# Changing an antibody Fv against an SsgA family regulator

The target is an SsgA family sporulation/cell division regulator from Actinomycetes.

Target sequence: MEAEYYSAVSEDGDRIEDPSEDALFMMIGDLDGTDNTFLAVRPAGGASGWSVSVTLLDGGRFEVVRRDTARDEHEVTVSASPNDIARELTIWLAARDTGAR

Starting heavy and light chains, each numbered sequentially: VH: EVQLQESGPSLVKPSQTLSLTCSVTGDSVTKGIWSWIRKFPGNKLEYMGYIFSDGVTDYHPSLKSRISITRDTSKNQYYLQLNSVTTEDTATYYCARITGRYWGQGTSVTVSS VL: DIVLTQSPATLSVTPGDSVSLSCRASQSVGSQFHWYQQKSHESPRLLIKYVTELESGIPSRFSGSGSGTDFTLSINSVETEDFGMYFCQQRFLFLATFGGGTKLEIK

This is the structural model for those sequences.
């Protein structure tokens, strides 16, 4: 079991290490159409192979991109629900820690 | 009202280190994600790397072995260091916020003996 | 990693013409796709962000469309200040790349 930290970083500079579902929900809710338009979730230390971005689009919808090059995964979804996004991301991120697919 | 300005040498010899400074005004360098981008002769643009709001960096794979991006939050500046340059590093260098809304004016760097 | 191919390389038009510039990505980039203008001796200027969103201060004659791998920048009734280079860009955090550009020039 590796203890891989990951962090969520928003465009405006807000940063949360190992964000909870509630923290992700709040960060998504802070996105706006001007200077804080997206956030990213990345593994710490540059042990790269996966990343997430959440971008606020016109009309109050969010684009969620999940990429994991080690698993040849590249998923793009659109959702209007910060709650659903935070829940789905928490599940997806947990699967990165355990190697589950 | 965010403004970026590149500064540094315009001529660097092969095998030396290119060092550039981006001075940021109108916002803190600890907010946002800040990048270095270069434009080669022939109009090709290349992202070189980024420094995130928490100081973590990420670099283009082709440059990873010789690039360093750092910052000085007290001066509100961030920096590019590119080691072991060759004539193929001749380009106009830009600093820019990652979203592409704010760019410096660009600084031309020639690598030549 | 993700290659953006712009076409045509050069587009010669008369002011008043309406034009479309094409950009194709080698992989889907979702909405992480943007357009820039660069005139001689100037820095790139953001025109369109996230495929369709017009940047503040950009004239409404510019518009963007597309999805997946195929994207288009449209200029309705080209004005003399519109001549210059146009670049597409995709931006995942680790895979930001630019297209090779389209030169818009006077006929």
């Amino acid at each position: 079991m590796e203890a891989e930290y990951y962090s969520a970083v928003s465009e405006d500079g807000d940063r949360i290490e190992d964000p909870s579902e509630d923290a992700l929900f709040m960060m998504i809710g802070d996105l706006d159409g001007t200077d804080n338009t997206f956030l990213a979730v990345r593994p710490a230390g540059g042990a790269s192979g996966w990343s997430v971005s959440v971008t606020l689009l016109d009309g109050g919808r969010f684009e969620v991109v999940r990429r994991d090059t080690a698993r040849d995964e590249h998923e793009v979804t659109v959702s209007a629900s910060p709650n659903d996004i935070a829940r789905e991301l928490t599940i997806w991120l947990a699967a990165r820690d355990t190697g589950a697919r | 009202e965010v403004q970026l300005q590149e500064s540094g040498p315009s001529l660097v010899k092969p095998s030396q280190t290119l060092s550039l400074t981006c001075s940021v005004t109108g916002d803190s360098v600890t907010k946002g994600i800040w990048s270095w981008i270069r434009k080669f002769p022939g109009n090709k643009l290349e992202y070189m790397g980024y420094i995130f709001s928490d100081g973590v960096t990420d670099y283009h794979p082709s440059l990873k072995s010789r690039i360093s991006i750092t910052r000085d939050t007290s001066k509100n500046q961030y920096y590019l260091q590119l080691n072991s340059v060759t004539t193929e590093d001749t380009a106009t260098y830009y600093c820019a916020r990652i979203t592409g809304r704010y760019w410096g004016q660009g600084t031309s760097v020639t690598v030549s003996s | 990693d993700i290659v953006l191919t712009q076409s045509p390389a050069t587009l010669s038009v008369t002011p008043g013409d309406s034009v479309s510039l094409s950009c194709r990505a080698s992989q889907s980039v979702g909405s992480q796709f943007h357009w820039y203008q660069q005139k001689s001796h100037e820095s790139p200027r953001l025109l369109i962000k996230y495929v369709t969103e017009l940047e503040s201060g950009i004239p409404s004659r510019f518009s963007g469309s597309g999805s997946g791998t195929d994207f288009t920048l449209s200029i309705n009734s080209v004005e003399t200040e519109d001549f210059g280079m146009y670049f597409c860009q995709q931006r995942f955090l680790f895979l930001a790349t630019f297209g090779g550009g389209t030169k818009l020039e006077i006929k």

All structures and effects below come from computer predictions of the interface, not from measurements.

## Tryptophan at light 50

The first variant has tryptophan in place of light Tyr50, which hydrogen-bonds to target Thr37 and rests against it and Thr55. With this change, predicted binding weakens. No reliable pose emerges, but the larger ring may fit poorly.

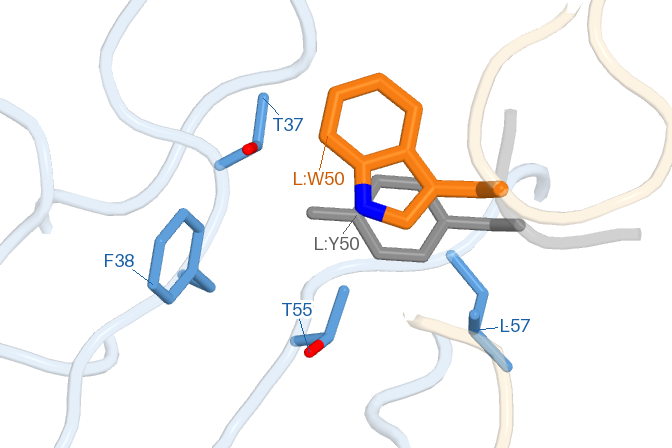
Tryptophan in place of light Tyr50, with the old side chain gray, the new one orange, and target Thr37 and Thr55 blue. Throughout, dashed lines are the polar contacts of just the one model drawn; the discussion ignores those that don't recur across predictions.

## Proline at heavy 99, phenylalanine at light 31

Next come proline in place of heavy Thr99, which touches target Glu11, and phenylalanine in place of light Ser31, which hydrogen-bonds to target Glu63. This variant is predicted to perform worse than the starting design. Its pose is uncertain, and either change could be responsible.

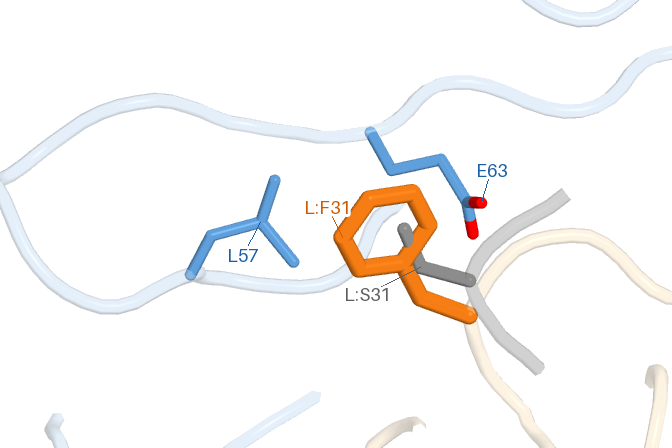
Phenylalanine in place of light Ser31, near target Leu57 and Glu63.

## Serine at heavy 99, glutamate at light 95

This variant has serine in place of heavy Thr99, beside target Glu11, and glutamate in place of light Leu95, which lacks a consistent contact. Following these changes, modelled binding is enhanced, and both are kept.

Light Glu95 forms a salt bridge with target Arg42, a plausible source of the gain, though the changes are not separated. Heavy Ser99 only grazes target Glu11.

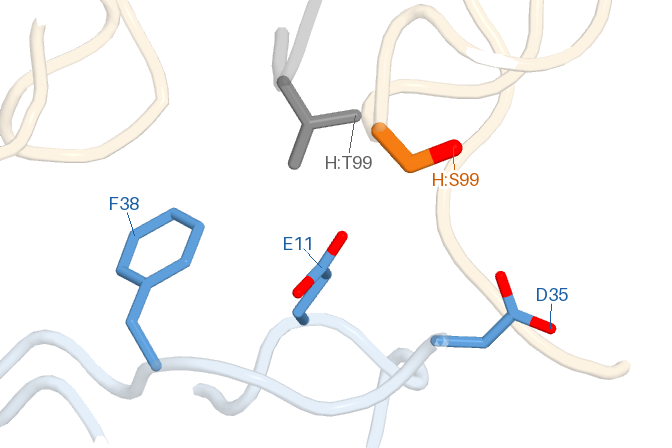
Serine in place of heavy Thr99, near target Glu11, Asp35 and Phe38.

## Asparagine at heavy 54

Asparagine goes in place of heavy Asp54, the salt-bridge partner of target Arg15. Should this be adopted, the target is expected to be held far more weakly. No dependable pose results, but asparagine is similar in size and neutral, suggesting that the charge matters.

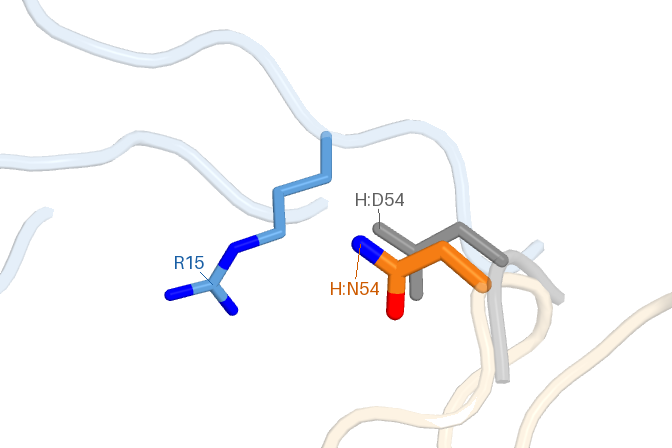
Asparagine in place of heavy Asp54, near target Arg15.

## Arginine at light 32 and 53

Arginine goes in place of both light Gln32, which contacts target Phe38 and Thr55, and light Glu53, which hydrogen-bonds to the backbone of target Asp58 despite their like charges. With these changes, computed binding weakens.

Light Arg32 pairs with target Glu63 and light Arg53 with target Asp58, but light Ser28 loses target Arg67 and His74. The new salt bridges may come at the expense of fit elsewhere.

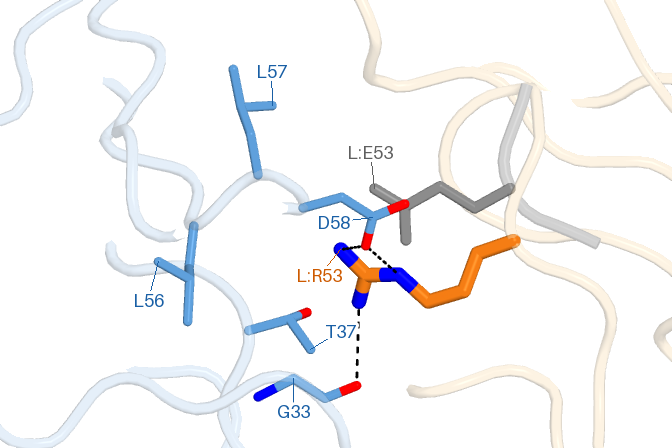
Arginine in place of light Glu53, near target Gly33 and Asp58.

## Asparagine at light 53, arginine at light 95

Here asparagine stands in place of light Glu53, beside target Asp58, and arginine in place of light Glu95, the partner of target Arg42. The variant is predicted to perform far worse than the best design so far. Its placement is unresolved, though repulsion between the two arginines is one possible cause.

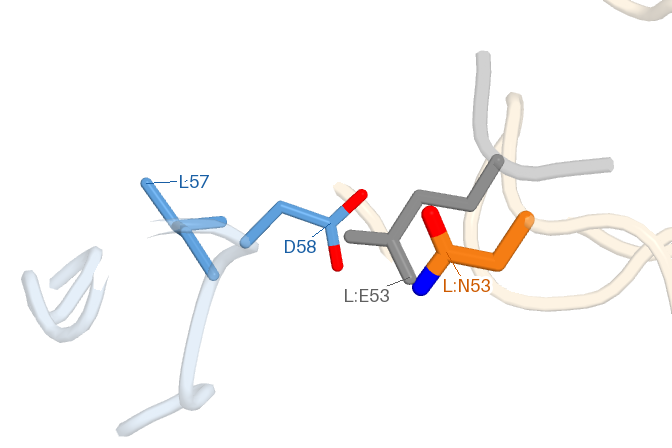
Asparagine in place of light Glu53, near target Leu57 and Asp58.

## Leucine at light 92, phenylalanine at light 93

Leucine goes in place of light Phe92, which lies against target Ser53, Val65 and Arg67, and phenylalanine in place of light Leu93, which contacts target Arg42 and Ser51. Following this swap, predicted binding is enhanced, and both changes carry forward.

Light Leu92 retains target Val65, while light Phe93 covers target Ser51, Val52, Ser53, Val65 and Arg67. Light Glu95 also gains a salt bridge to target Arg67. The ring seems better placed to lie across these strands.

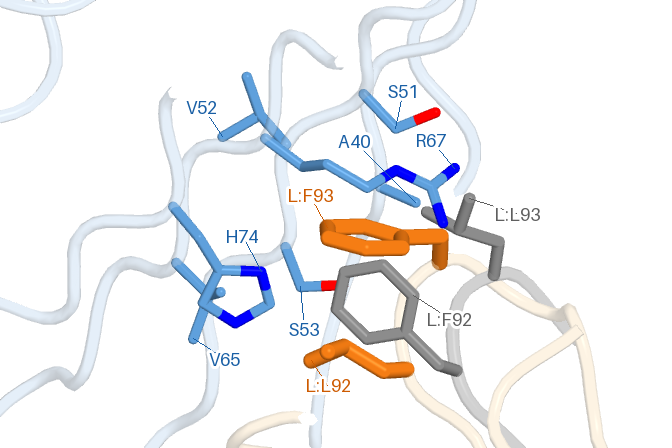
Leucine in place of light Phe92 and phenylalanine in place of light Leu93, near target Ser51, Ser53, Val65 and Arg67.

## Leucine at heavy 33

This variant puts leucine in place of heavy Ile33, which touches target Glu11 and Gly13. Should it be adopted, the target is expected to be held about equally tightly. Leucine keeps only the Gly13 contact, suggesting that the other contributes little. The change is set aside.

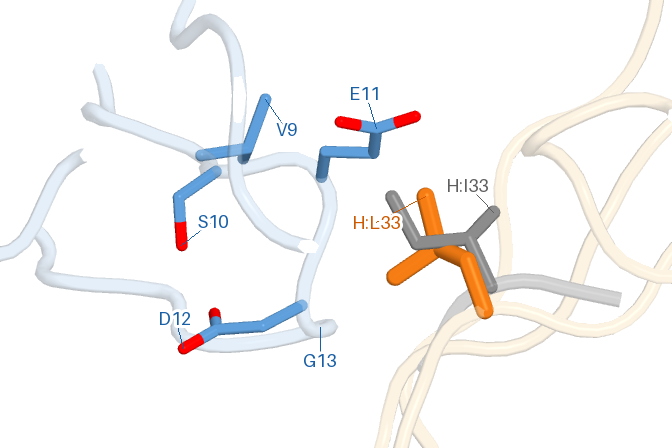
Leucine in place of heavy Ile33, near target Glu11 and Gly13.

## Leucine at light 30

Leucine goes in place of light Gly30, which just brushes target Glu63. With this change, modelled binding weakens sharply.

The leucine reaches target Glu63 and Val76, but light Glu53 stops packing against target Asp58, and light Phe93 loses its backbone hydrogen bond to target Ser53. The loop may need glycine's small size or backbone freedom.

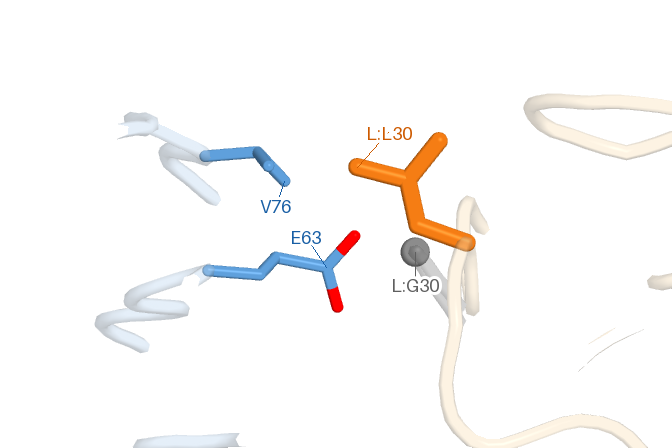
Leucine in place of light Gly30, near target Glu63 and Val76.

## Tyrosine at light 27, glutamine at light 94

Next are tyrosine in place of light Gln27, which skims target His74, and glutamine in place of light Phe94, which spans target Val9 to Glu11 and Phe38 to Ala40. In the prediction, this variant performs worse than the best design so far.

Light Tyr27 hardly reaches the target. Light Gln94 hydrogen-bonds to the backbone of target Val9 but covers less of this largely hydrophobic patch, which may explain the decline.

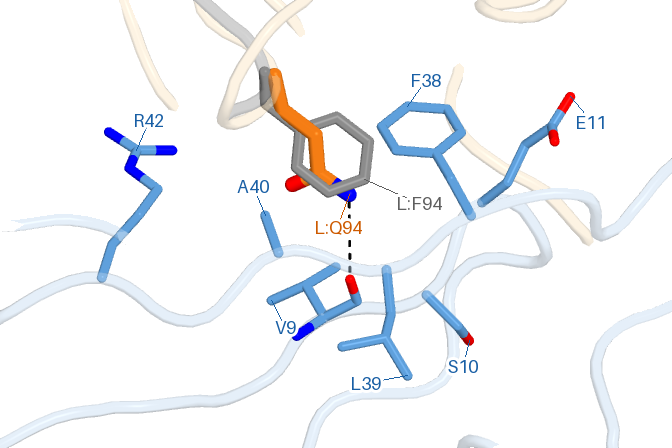
Glutamine in place of light Phe94, near target Val9, Phe38 and Ala40.

## Asparagine at heavy 99, tryptophan at light 93

Asparagine goes in place of heavy Ser99, in faint contact with target Glu11, and tryptophan in place of light Phe93, which spans the strands bearing target Ser53 and Val65. Following these changes, computed binding is reduced.

Heavy Asn99 settles against target Glu11. Light Trp93 hydrogen-bonds to target Ser51 but leaves target Val52, Ser53 and Val65, so it may be too bulky to sit as phenylalanine does.

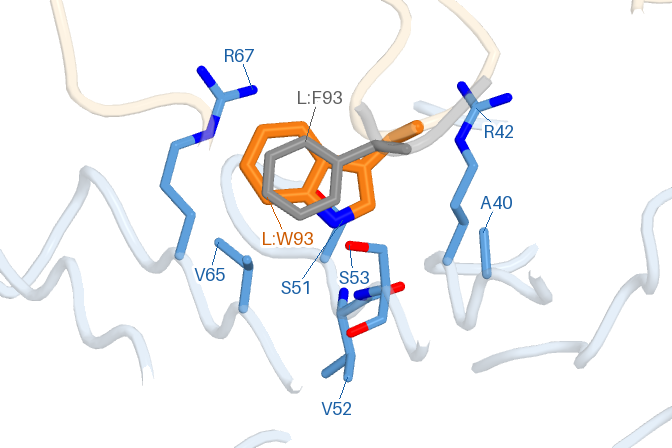
Tryptophan in place of light Phe93, near target Arg42, Ser51 and Arg67.

## Leucine at heavy 33, asparagine at light 91

Leucine in place of heavy Ile33, beside target Glu11 and Gly13, now accompanies asparagine in place of light Arg91, which forms a salt bridge with target Glu11 and touches Phe38. With both adopted, the target is expected to be held more tightly, and both are kept.

Heavy Leu33 retains target Gly13, and light Asn91 retains target Phe38 without the salt bridge. Since the leucine alone makes little difference, the gain points to Asn91, at least in this pairing. The contacts do not explain why.

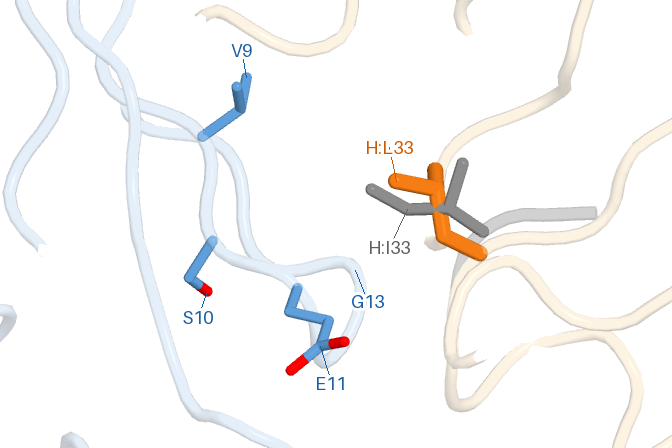
Leucine in place of heavy Ile33, near target Val9, Glu11 and Gly13.

## Asparagine at light 32

This variant has asparagine in place of light Gln32, which leans on target Phe38 and hydrogen-bonds to Thr55. With this change, predicted binding improves, and it carries forward.

Light Asn32 itself makes little contact, but light Tyr50 gains a hydrogen bond to target Glu11, light Lys49 gains one to the backbone of target Thr34, and light Gln27 meets target His74. The shorter side chain may let its neighbours settle closer.

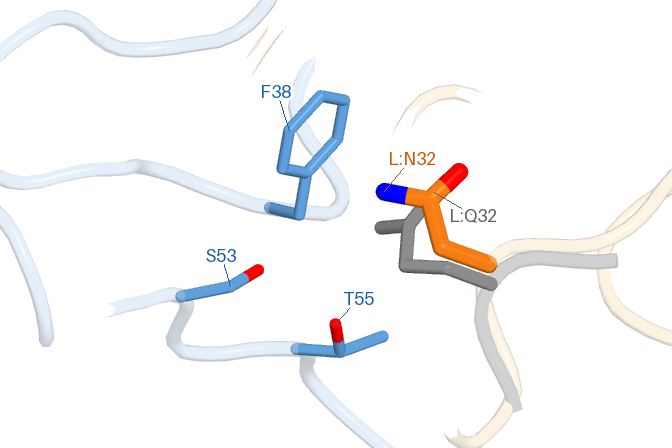
Asparagine in place of light Gln32, near target Phe38, Ser53 and Thr55.

## Tyrosine at heavy 54, arginine at light 50

Tyrosine goes in place of heavy Asp54, paired with target Arg15, and arginine in place of light Tyr50, which contacts target Glu11, Thr37 and Thr55. This variant is predicted to perform worse than the best design so far.

Heavy Tyr54 finds no stable partner, while light Arg50 trades target Glu11 and Thr55 for backbone hydrogen bonds to target Gly33 and Leu56. Either could hurt, though losing the salt bridge fits the earlier result with asparagine at heavy 54.

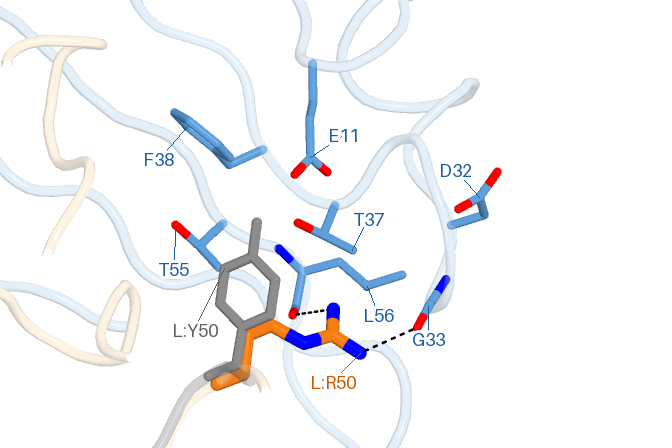
Arginine in place of light Tyr50, near target Gly33, Thr37 and Leu56.

## Serine at heavy 52 and light 95

Serine goes in place of both heavy Phe52, which rests on target Val9 and Arg15, and light Glu95, paired with target Arg67. Following these changes, modelled binding is reduced. Both serines scarcely reach the target, so the lost ring packing, the lost salt bridge or both may be responsible.

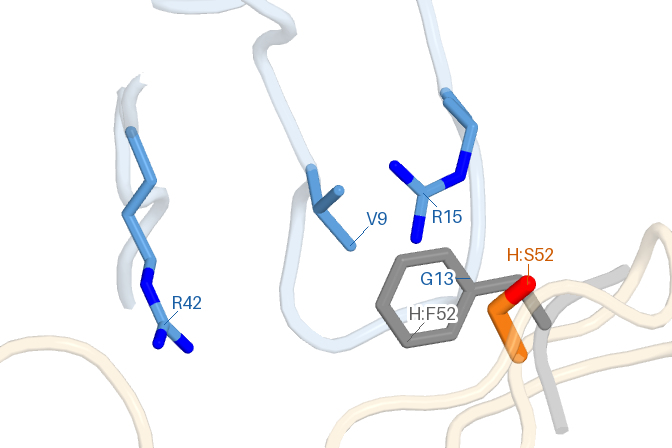
Serine in place of heavy Phe52, near target Val9 and Arg15.

## Glutamine at light 32, glycine at light 93

Glutamine returns in place of light Asn32, which grazes target Phe38 and Ser53, alongside glycine in place of light Phe93, the ring over target Ser53 and Val65. Should these be adopted, the target is expected to be held more weakly.

Light Gln32 regains its hydrogen bond to target Thr55, while light Gly93 offers only a backbone hydrogen bond to target Ser53. Undoing a favourable change and removing the ring probably both contribute.

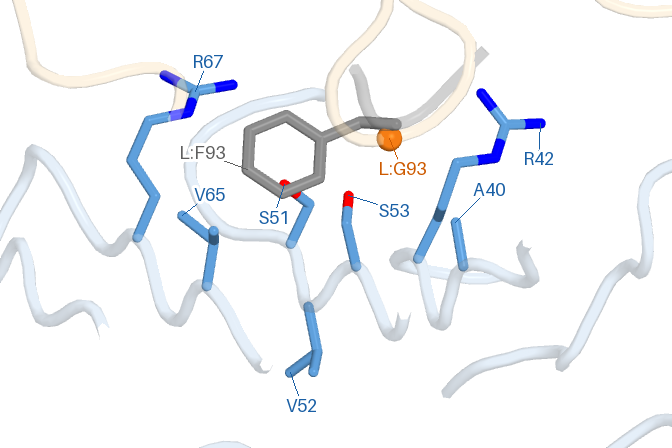
Glycine in place of light Phe93, near target Ser53, Val65 and Arg67.

## What this target wants from a binder

The best design overall carries heavy Leu33 and Ser99 with light Asn32, Asn91, Leu92, Phe93 and Glu95. It is predicted to bind far better than the start, with a confidently modelled interface.

Final sequences: VH: EVQLQESGPSLVKPSQTLSLTCSVTGDSVTKGLWSWIRKFPGNKLEYMGYIFSDGVTDYHPSLKSRISITRDTSKNQYYLQLNSVTTEDTATYYCARISGRYWGQGTSVTVSS VL: DIVLTQSPATLSVTPGDSVSLSCRASQSVGSNFHWYQQKSHESPRLLIKYVTELESGIPSRFSGSGSGTDFTLSINSVETEDFGMYFCQQNLFFEATFGGGTKLEIK

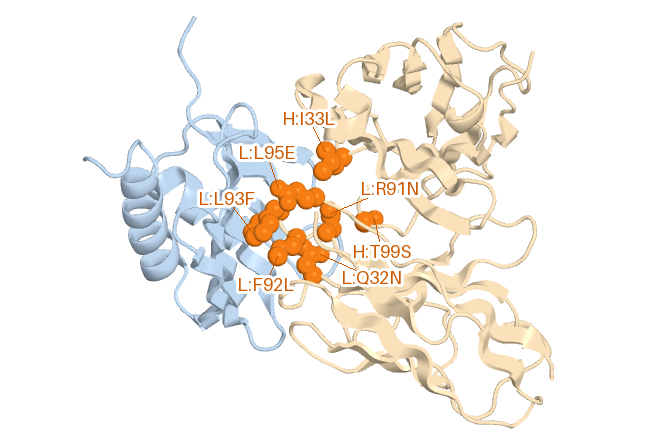
The final complex, with the target pale blue, the binder pale orange and the changed side chains as orange spheres.

The predictions favour aromatic rings across the target's strands: light Phe93, beside the smaller Leu92, over target Ser53 and Val65, and light Phe94 over target Val9, Phe38 and Ala40. They also favour keeping heavy Phe52 against target Val9 and Arg15, and light Tyr50 against target Thr37 and Thr55.

Acidic side chains suit the target's arginines, with heavy Asp54 facing Arg15 and light Glu95 facing Arg67. Compact residues are preferred elsewhere: glycine at light 30, a hydrogen-bonding serine at light 31, and asparagine at light 32 and 91. Several of these preferences rest on paired changes and remain tentative.

The predictions argue against removing those negative charges, putting tryptophan at light 50 or 93, or adding bulk at light 30. They also caution against adding arginines just to make salt bridges, since a new contact can cost the fit around it.